# Editing an antibody Fv against a 2-oxoacid:acceptor oxidoreductase

Our target was a 2-oxoacid:acceptor oxidoreductase from unclassified Syntrophobacterales, possibly a single domain of it.

Target sequence: MGGNRGEILINEQFCKGCGFCVEFCPKDCLIIGNKLNTEGYQLPNFINEENCTACTICGRMCPESAIEVYKYISS

Starting Fv, numbered sequentially along each chain: VH: EVKLVESGGGLVQPGGSLTLSCATSGFTISNSFMYWVRQTPEKRLEWVAYIIGGGSYIYYSDAVKGRFTISRDNAKNTLFLQMSRLKSEDTAVYYCARFKIREGFYWGQGTSVTVSS VL: DVVMTQTPLSLPVSLGDQASISCRSSQSLLLGGYYNVLHWYLQKPGQSPKLLIYKASNRASGVPDRFSGSGSGTDFTLKISRVEAEDLGVYFCSQMVGPASVTFGGGTKLEIK

Structure prediction before any mutation:
Amino acid sequence: MGGNRGEILINEQFCKGCGFCVEFCPKDCLIIGNKLNTEGYQLPNFINEENCTACTICGRMCPESAIEVYKYISS
Amino acid sequence: EVKLVESGGGLVQPGGSLTLSCATSGFTISNSFMYWVRQTPEKRLEWVAYIIGGGSYIYYSDAVKGRFTISRDNAKNTLFLQMSRLKSEDTAVYYCARFKIREGFYWGQGTSVTVSS
Amino acid sequence: DVVMTQTPLSLPVSLGDQASISCRSSQSLLLGGYYNVLHWYLQKPGQSPKLLIYKASNRASGVPDRFSGSGSGTDFTLKISRVEAEDLGVYFCSQMVGPASVTFGGGTKLEIK
């Protein structure tokens, strides 16, 4: 199943743990994780990776621009 | 069950100060999107301020920026709104509210603030 | 700044009537092609607002199925198929397309004529 599959990269140094990406993801691809960044903020985890459709909501909702969204292209 | 109870409202003169409190239970305030929303005497709803995450994200509406301060005490599950330099336009019922995308705002019962000479 | 325009301001009805309330936004509320960040609330007399519909069309827990929400993008409608006395009050729509702002419609008072 190709075409709409995606993934994200979280830049841990920019993230300040607001949780908007977790709350707004329509495919439940993010959770509040246990890992802290160097500033002590609780980072999100990217999970259920097969469900990601590269919709970009998490990146658009992130006030720190800490999330990059990549769309896979297949034939 | 989620509960939000506002207090600290009252009558105050223009230029005065007042601090509102919101006692919460049934959820973890430090992980929540917490808002103050007010309802004017004309029944219009206006967002006032919000705080989210570990407290790193604090925003104010233009109407209150520079005069109001939102804060919280995570250990006591309490949200605050410190209001200063109050104007007649600040007269409203002030609601403490939690936002979740699948539930919208969950509202407390409100506390009334009247700014009048 | 997303402006929410709600019509009508007052909606007199008889019990048992169908009621329809419109909410329009100055910008699309459809995020990522997946959902509209548009919620409906009812404020009964003397009470705080309570959620009726989330994400344009989903009934909140405990909300009777005579309430339905529809629309996408900029035009949204709340319908009540058979108005009951407990439905009287002021209805508000709201949007949150970004984390830094929330705006509400001006309200629609549903009242007995």

Nothing here was measured: every structure and every effect on binding is a prediction.

## The loops around target Phe20 and Phe24

The thing to know about our first trial, VH Ile52Gly, is that it left predicted binding about where it was. In CDR-H2, the isoleucine had rested against target Cys18 and Phe20, and glycine kept no lasting contact. Apparently that hydrophobic contact was dispensable. The starting design remained the parent, meaning the best design so far.

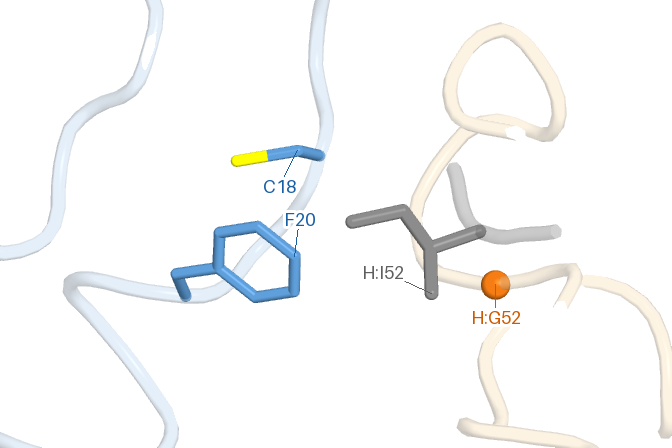
VH Ile52Gly beside target Cys18 and Phe20, with the old side chain gray, the new one orange and target residues blue. Each close-up shows one of several predicted models, with close polar atoms joined by dashes; a bond that most other predictions lack is treated as absent in the text.

Trial 2 paired VH Tyr50Val with VL Pro99Phe, and we flagged it as a possible no-op for predicted affinity. The tyrosine had only grazed target Phe20, and the shorter valine fell out of reach. In CDR-L3, phenylalanine leaned on Phe20 as proline had, so the added bulk brought no new partner. Neither edit was kept.

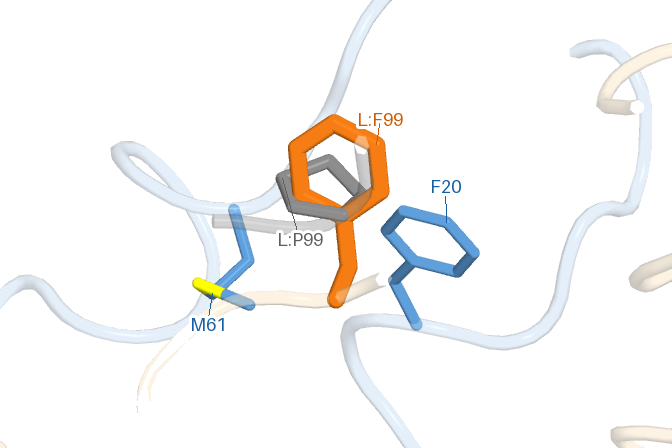
VL Pro99Phe with target Phe20 and Met61.

With VH Gly54Glu and VL Leu31Gly, in trial 3, the modelled binder held the target less firmly. VH Gly54 had brushed target Gly17, while VL Leu31, in CDR-L1, had lain against target Phe24, Ile57 and Met61. Stripping a leucine from that greasy patch could be costly, but so could adding a charge. The variant could not be placed reliably, so the cause stayed open.

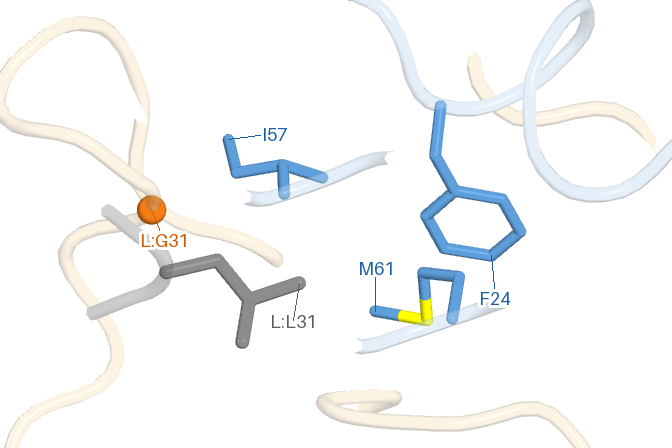
VL Leu31Gly with target Phe24, Ile57 and Met61.

Introduced into the parent in trial 4, VH Lys100Tyr and VH Ile101Tyr produced a predicted loss in binding. In CDR-H3, Lys100 had skimmed target Glu23, and Ile101 had nestled against Glu23 and Phe24, hydrogen bonding to Glu23 through its backbone. Neighbouring rings may have crowded the loop, though no trustworthy pose emerged to show it.

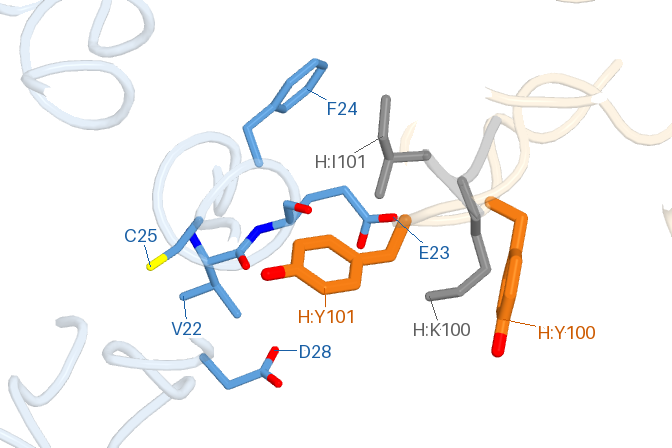
VH Lys100Tyr and Ile101Tyr, laid onto the parent's pose, with target Val22, Glu23, Phe24, Cys25 and Asp28.

## CDR-H2 and the polar rim

What to know about trial 5, VH Ser56Asp, is that it left the computed interaction essentially alone. Serine had sat against target Lys16 and Tyr41. Aspartate instead hydrogen bonded to Tyr41, with no salt bridge to the lysine. It looked like an even trade, and the parent stayed.

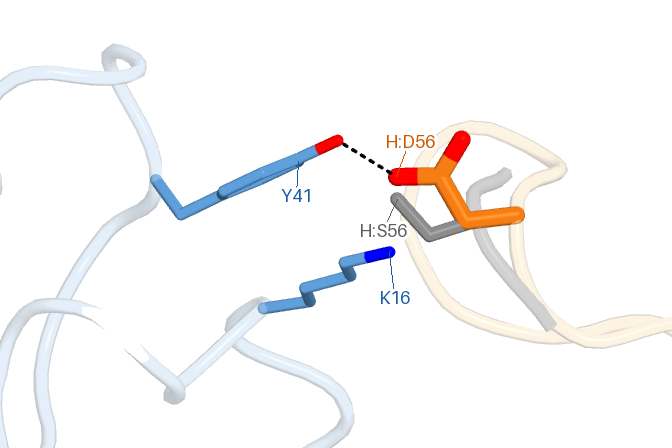
VH Ser56Asp with target Lys16 and Tyr41.

For trial 6, VH Tyr57Phe with VL Tyr35Trp, the flag was little predicted change in affinity. VH Phe57 still covered target Lys16, Cys18, Pro63 and Glu64, but had no hydroxyl to bond with Glu64. VL Trp35 stayed on target Pro26, giving up the tyrosine's contact with Phe24 and its hydrogen bond to that residue's backbone. Neither bond seemed essential with large rings still in place. The pair was set aside.

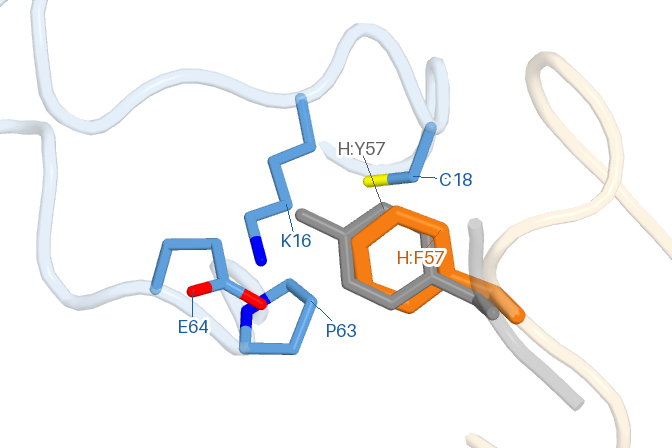
VH Tyr57Phe with target Lys16, Cys18, Pro63 and Glu64.

## CDR-H3 and CDR-L1 at target Phe24

With VH Ile101Gln and VL Leu31Val, in trial 7, the binder was predicted to hold about as firmly as the parent, which stayed. Glutamine preserved the backbone bond to target Glu23 and the contacts with Glu23 and Phe24. Valine reached only target Ile57, while VH Lys100 settled against Glu23, perhaps offsetting the lost reach.

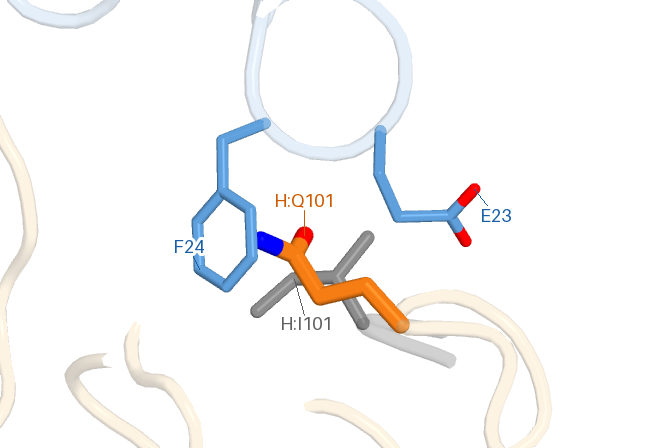
VH Ile101Gln with target Glu23 and Phe24.

Put into the parent in trial 8, VL Tyr35His and VL Pro99Val lowered predicted binding. Tyr35 had met target Phe24 and Pro26, and Pro99 had met target Phe20. Histidine offers a smaller, more polar ring, and valine lacks proline's backbone constraint. Either might have mattered, but the complex was too uncertain to read.

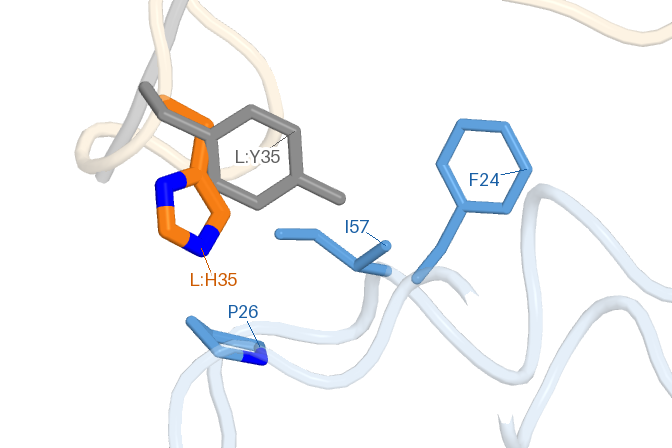
VL Tyr35His, laid onto the parent's pose, with target Phe24, Pro26 and Ile57.

The point about trial 9, VH Tyr50Met with VH Ile101Leu, is that it strengthened the predicted interaction. Flexible methionine settled onto target Phe20, which tyrosine had hardly reached. Leucine kept isoleucine's contacts with target Glu23 and Phe24, backbone bond included. Meanwhile VL Leu31 reached target Arg60, and VL Val37 met Phe24. This suggested a snugger hydrophobic fit, though neither edit could claim sole credit. Both went into the new parent.

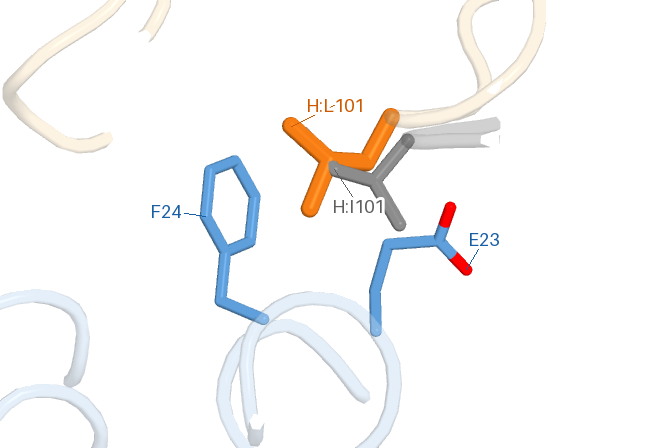
VH Ile101Leu with target Glu23 and Phe24.

Trial 10 combined VH Leu101His and VL Gly32Ser, and the flag was a possible loss of predicted affinity. Histidine retained leucine's contacts, and serine lay against target Ile57, which glycine had only skimmed. VH Lys100 and Arg102 even formed salt bridges with target Glu23 and Asp28, respectively. But VH Met50 left target Phe20, and VL Leu31 left Phe24 and Arg60. The charge pairs apparently could not repay that packing.

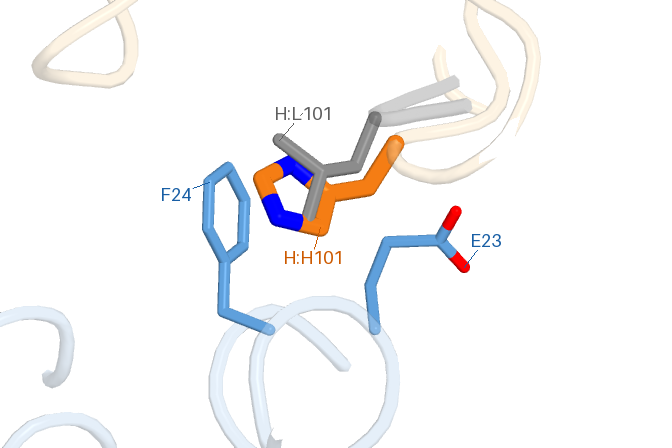
VH Leu101His with target Glu23 and Phe24.

With VH Leu101Met and VL Val37Ala, in trial 11, the binder's computed grip was weaker. Methionine kept the contacts with target Glu23 and Phe24, but alanine was too short to reach Phe24 as valine had. VH Phe99 also came off that ring, and VL Leu31 lost target Ile57 and Arg60. The hydrophobic cluster seemed to have loosened.

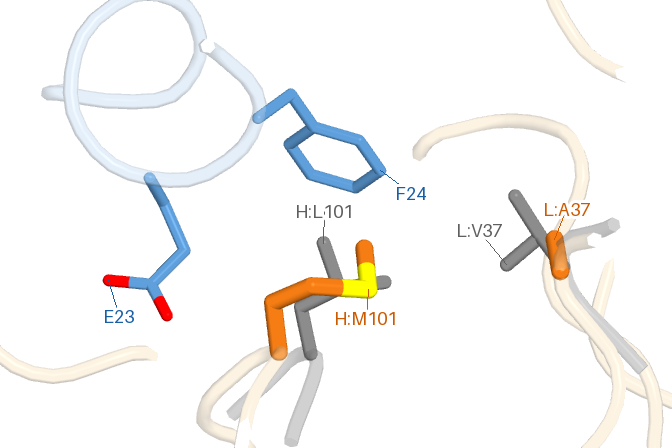
VH Leu101Met and VL Val37Ala with target Glu23 and Phe24.

Introduced alone in trial 12, VH Leu101Phe produced a predicted drop in binding. Phenylalanine kept leucine's contacts, and the salt bridges of trial 10 returned. However, VL Tyr35 and Val37 lost target Phe24, and VL Leu31 lost Arg60. The larger ring probably displaced its VL neighbours. Notice that an edit could keep its own contacts and still cost others theirs.

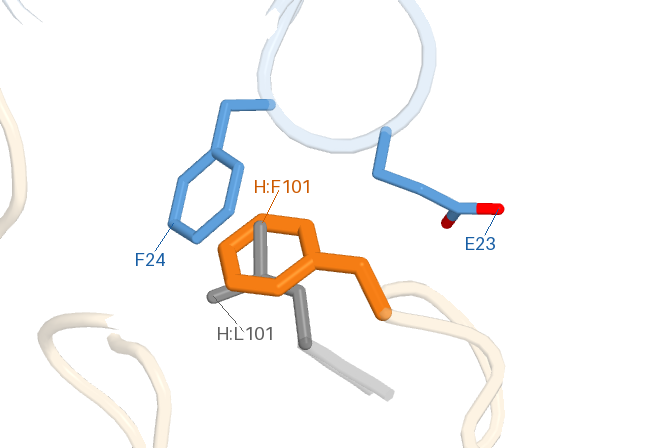
VH Leu101Phe with target Glu23 and Phe24.

## CDR-H2 and the target loop at Tyr41

The thing to know about trial 13, VH Gly55Gln, is that it made the modelled interaction stronger. Glycine had made no lasting contact. Glutamine, long and polar at its tip, lay along target Gly40 and Tyr41 and hydrogen bonded to the Gly40 backbone, plausibly adding an anchor. VL Leu31 also gained target Met61, and VL Ala100 gained Phe20 as VH Ile52 left it. This became the parent.

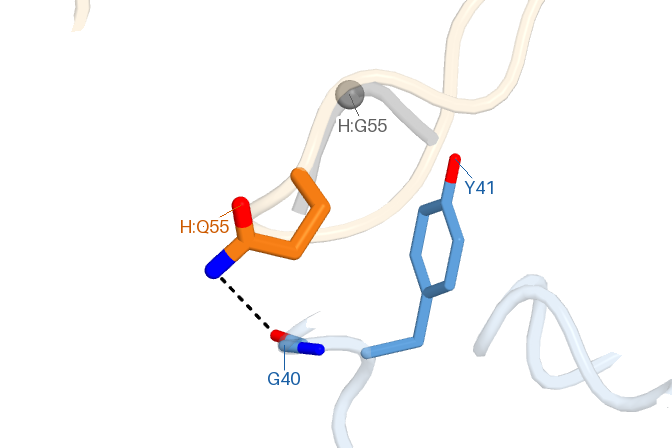
VH Gly55Gln with target Gly40 and Tyr41, the old binder laid onto the new pose.

## CDR-L1 and the patch around target Ile57

For trial 14, VL Leu31Gln with VL Tyr35Glu, the flag was a large predicted loss of affinity. Leucine had covered target Phe24, Ile57, Arg60 and Met61, whereas glutamine only brushed Ile57 and Met61. Glutamate kept target Pro26 but lost tyrosine's contacts with Phe24 and Ile57 and its hydrogen bond. VL Val37 left Phe24 too. Polar groups seemed ill suited to this oily surface, despite new VH contacts with target Phe20 and Asp28.

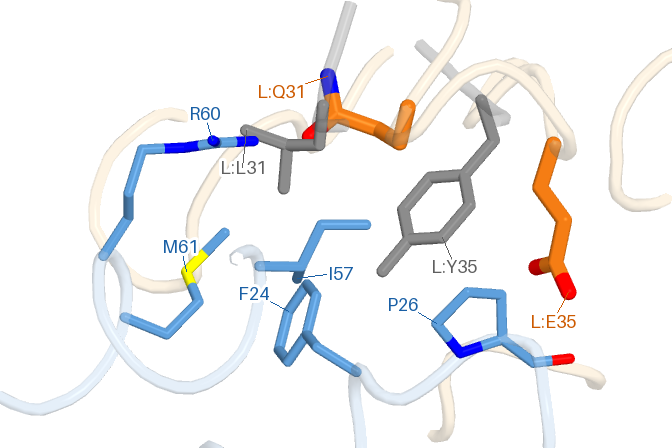
VL Leu31Gln and Tyr35Glu with target Phe24, Pro26, Ile57, Arg60 and Met61.

With VL Tyr34Glu and VL Tyr35Leu, in trial 15, the binder was expected to hold less firmly. Glutamate formed a salt bridge with target Lys27 and kept the hydrogen bond to Thr53 and contact with Cys55, but lost Pro26 and Ile57. Leucine retained only Ile57, and VL Leu31 slipped off Phe24 and Arg60. Again, a charge pair did not appear to replace broad packing.

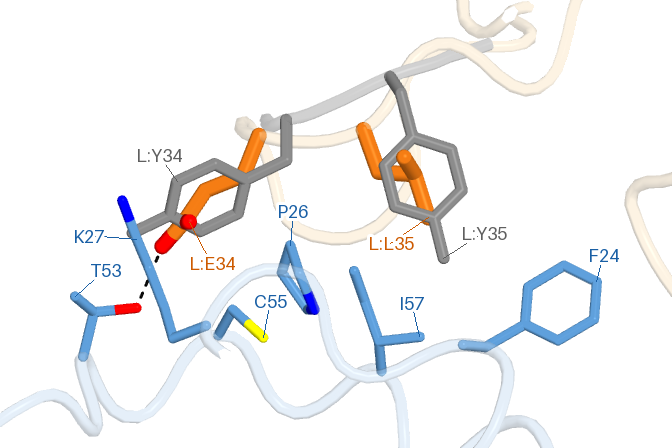
VL Tyr34Glu and Tyr35Leu with target Phe24, Pro26, Lys27, Thr53, Cys55 and Ile57.

Brought into the parent in trial 16, VL Tyr35His and VL Gly98Pro produced a large fall in predicted binding. Histidine touched only target Pro26, forfeiting Phe24, Ile57 and the hydrogen bond. Proline lost glycine's faint contact with target Met61 and may have reshaped CDR-L3, since VL Ala100 left Phe20. Histidine at VL 35 had now accompanied two losses, though it was never tested alone.

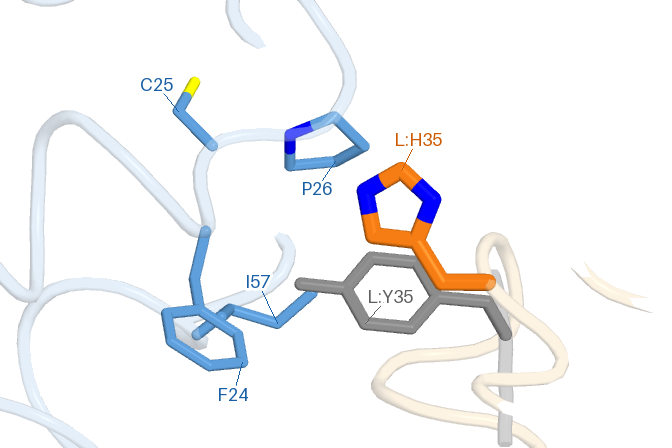
VL Tyr35His with target Phe24, Cys25, Pro26 and Ile57.

## The surface around target Phe20 and Cys18

What matters about trial 17, VH Phe33Glu with VL Pro99Asp, is that it greatly weakened the predicted interaction. In CDR-H1, Phe33 had lain over target Gly19, Phe20 and Glu23, while VL Pro99 had met Phe20, Met61 and Pro63. Burying acids there, near Glu23, would likely be expensive. That remained an inference, as no dependable pose was found.

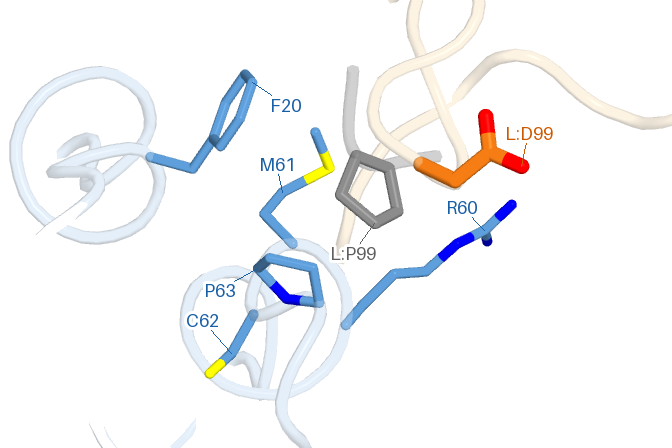
VL Pro99Asp, laid onto the parent's pose, with target Phe20, Arg60, Met61, Cys62 and Pro63.

Trial 18 joined VH Ile52Ala to VL Ser57Thr, and the flag was a possible gain in predicted affinity. Alanine only grazed target Cys18, where isoleucine had rested, and VL 57, in CDR-L2, made no steady contact before or after. Yet VH Gln55 now bonded to the backbone of target Gln42, and VL Pro99 reached Cys62. Less bulk may have let the loops settle, but the edited residues' own contacts did not explain the gain. Both edits were kept.

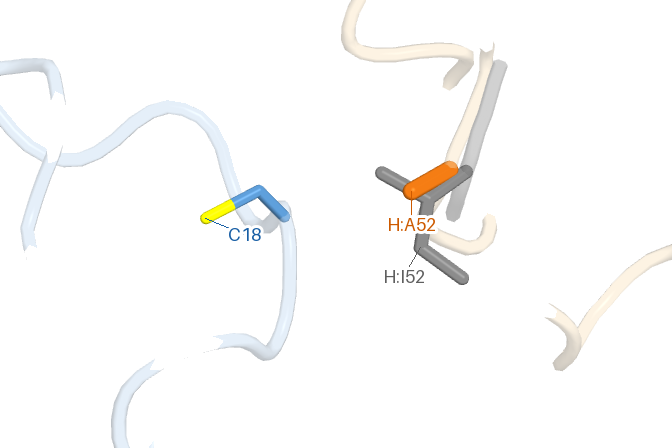
VH Ile52Ala with target Cys18.

## The whole interface

The best design carried VH Tyr50Met, Ile52Ala, Gly55Gln and Ile101Leu, plus VL Ser57Thr. It was predicted to bind far better than the starting design, with moderate confidence in its interface.

Its sequence: VH: EVKLVESGGGLVQPGGSLTLSCATSGFTISNSFMYWVRQTPEKRLEWVAMIAGGQSYIYYSDAVKGRFTISRDNAKNTLFLQMSRLKSEDTAVYYCARFKLREGFYWGQGTSVTVSS VL: DVVMTQTPLSLPVSLGDQASISCRSSQSLLLGGYYNVLHWYLQKPGQSPKLLIYKATNRASGVPDRFSGSGSGTDFTLKISRVEAEDLGVYFCSQMVGPASVTFGGGTKLEIK

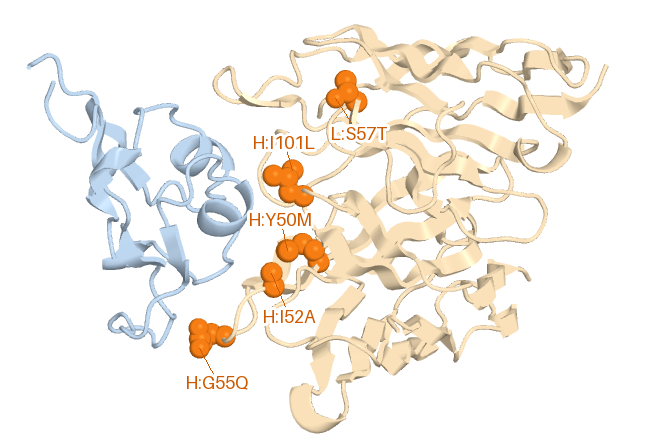
The final complex, target pale blue and binder pale orange, with side chains that differ from the start as orange spheres.

So what did this target want? The predictions favored close hydrophobic packing around its Phe20 and Phe24. At Phe20, that meant the ring of VH Phe33, a flexible methionine at VH 50 and the small VL Ala100, with VL Pro99 nearby on target Met61 to Pro63. At Phe24, it meant VH Phe99, leucine at VH 101, and VL Leu31, Val37 and a large aromatic at VL 35.

Around the rim, the models favored rings over target Lys16 and Pro63 at VH 57 and over Pro26 and Lys27 at VL 34. They also favored glutamine at VH 55, reaching the backbone near target Tyr41, while VH 52 could be small.

They disfavored rings at VH 101, acids on the hydrophobic patches, small or polar replacements for VL Tyr35, and salt bridges gained at the expense of packing. Most of those warnings came from paired edits, so they apply more securely to the combinations than to any single residue.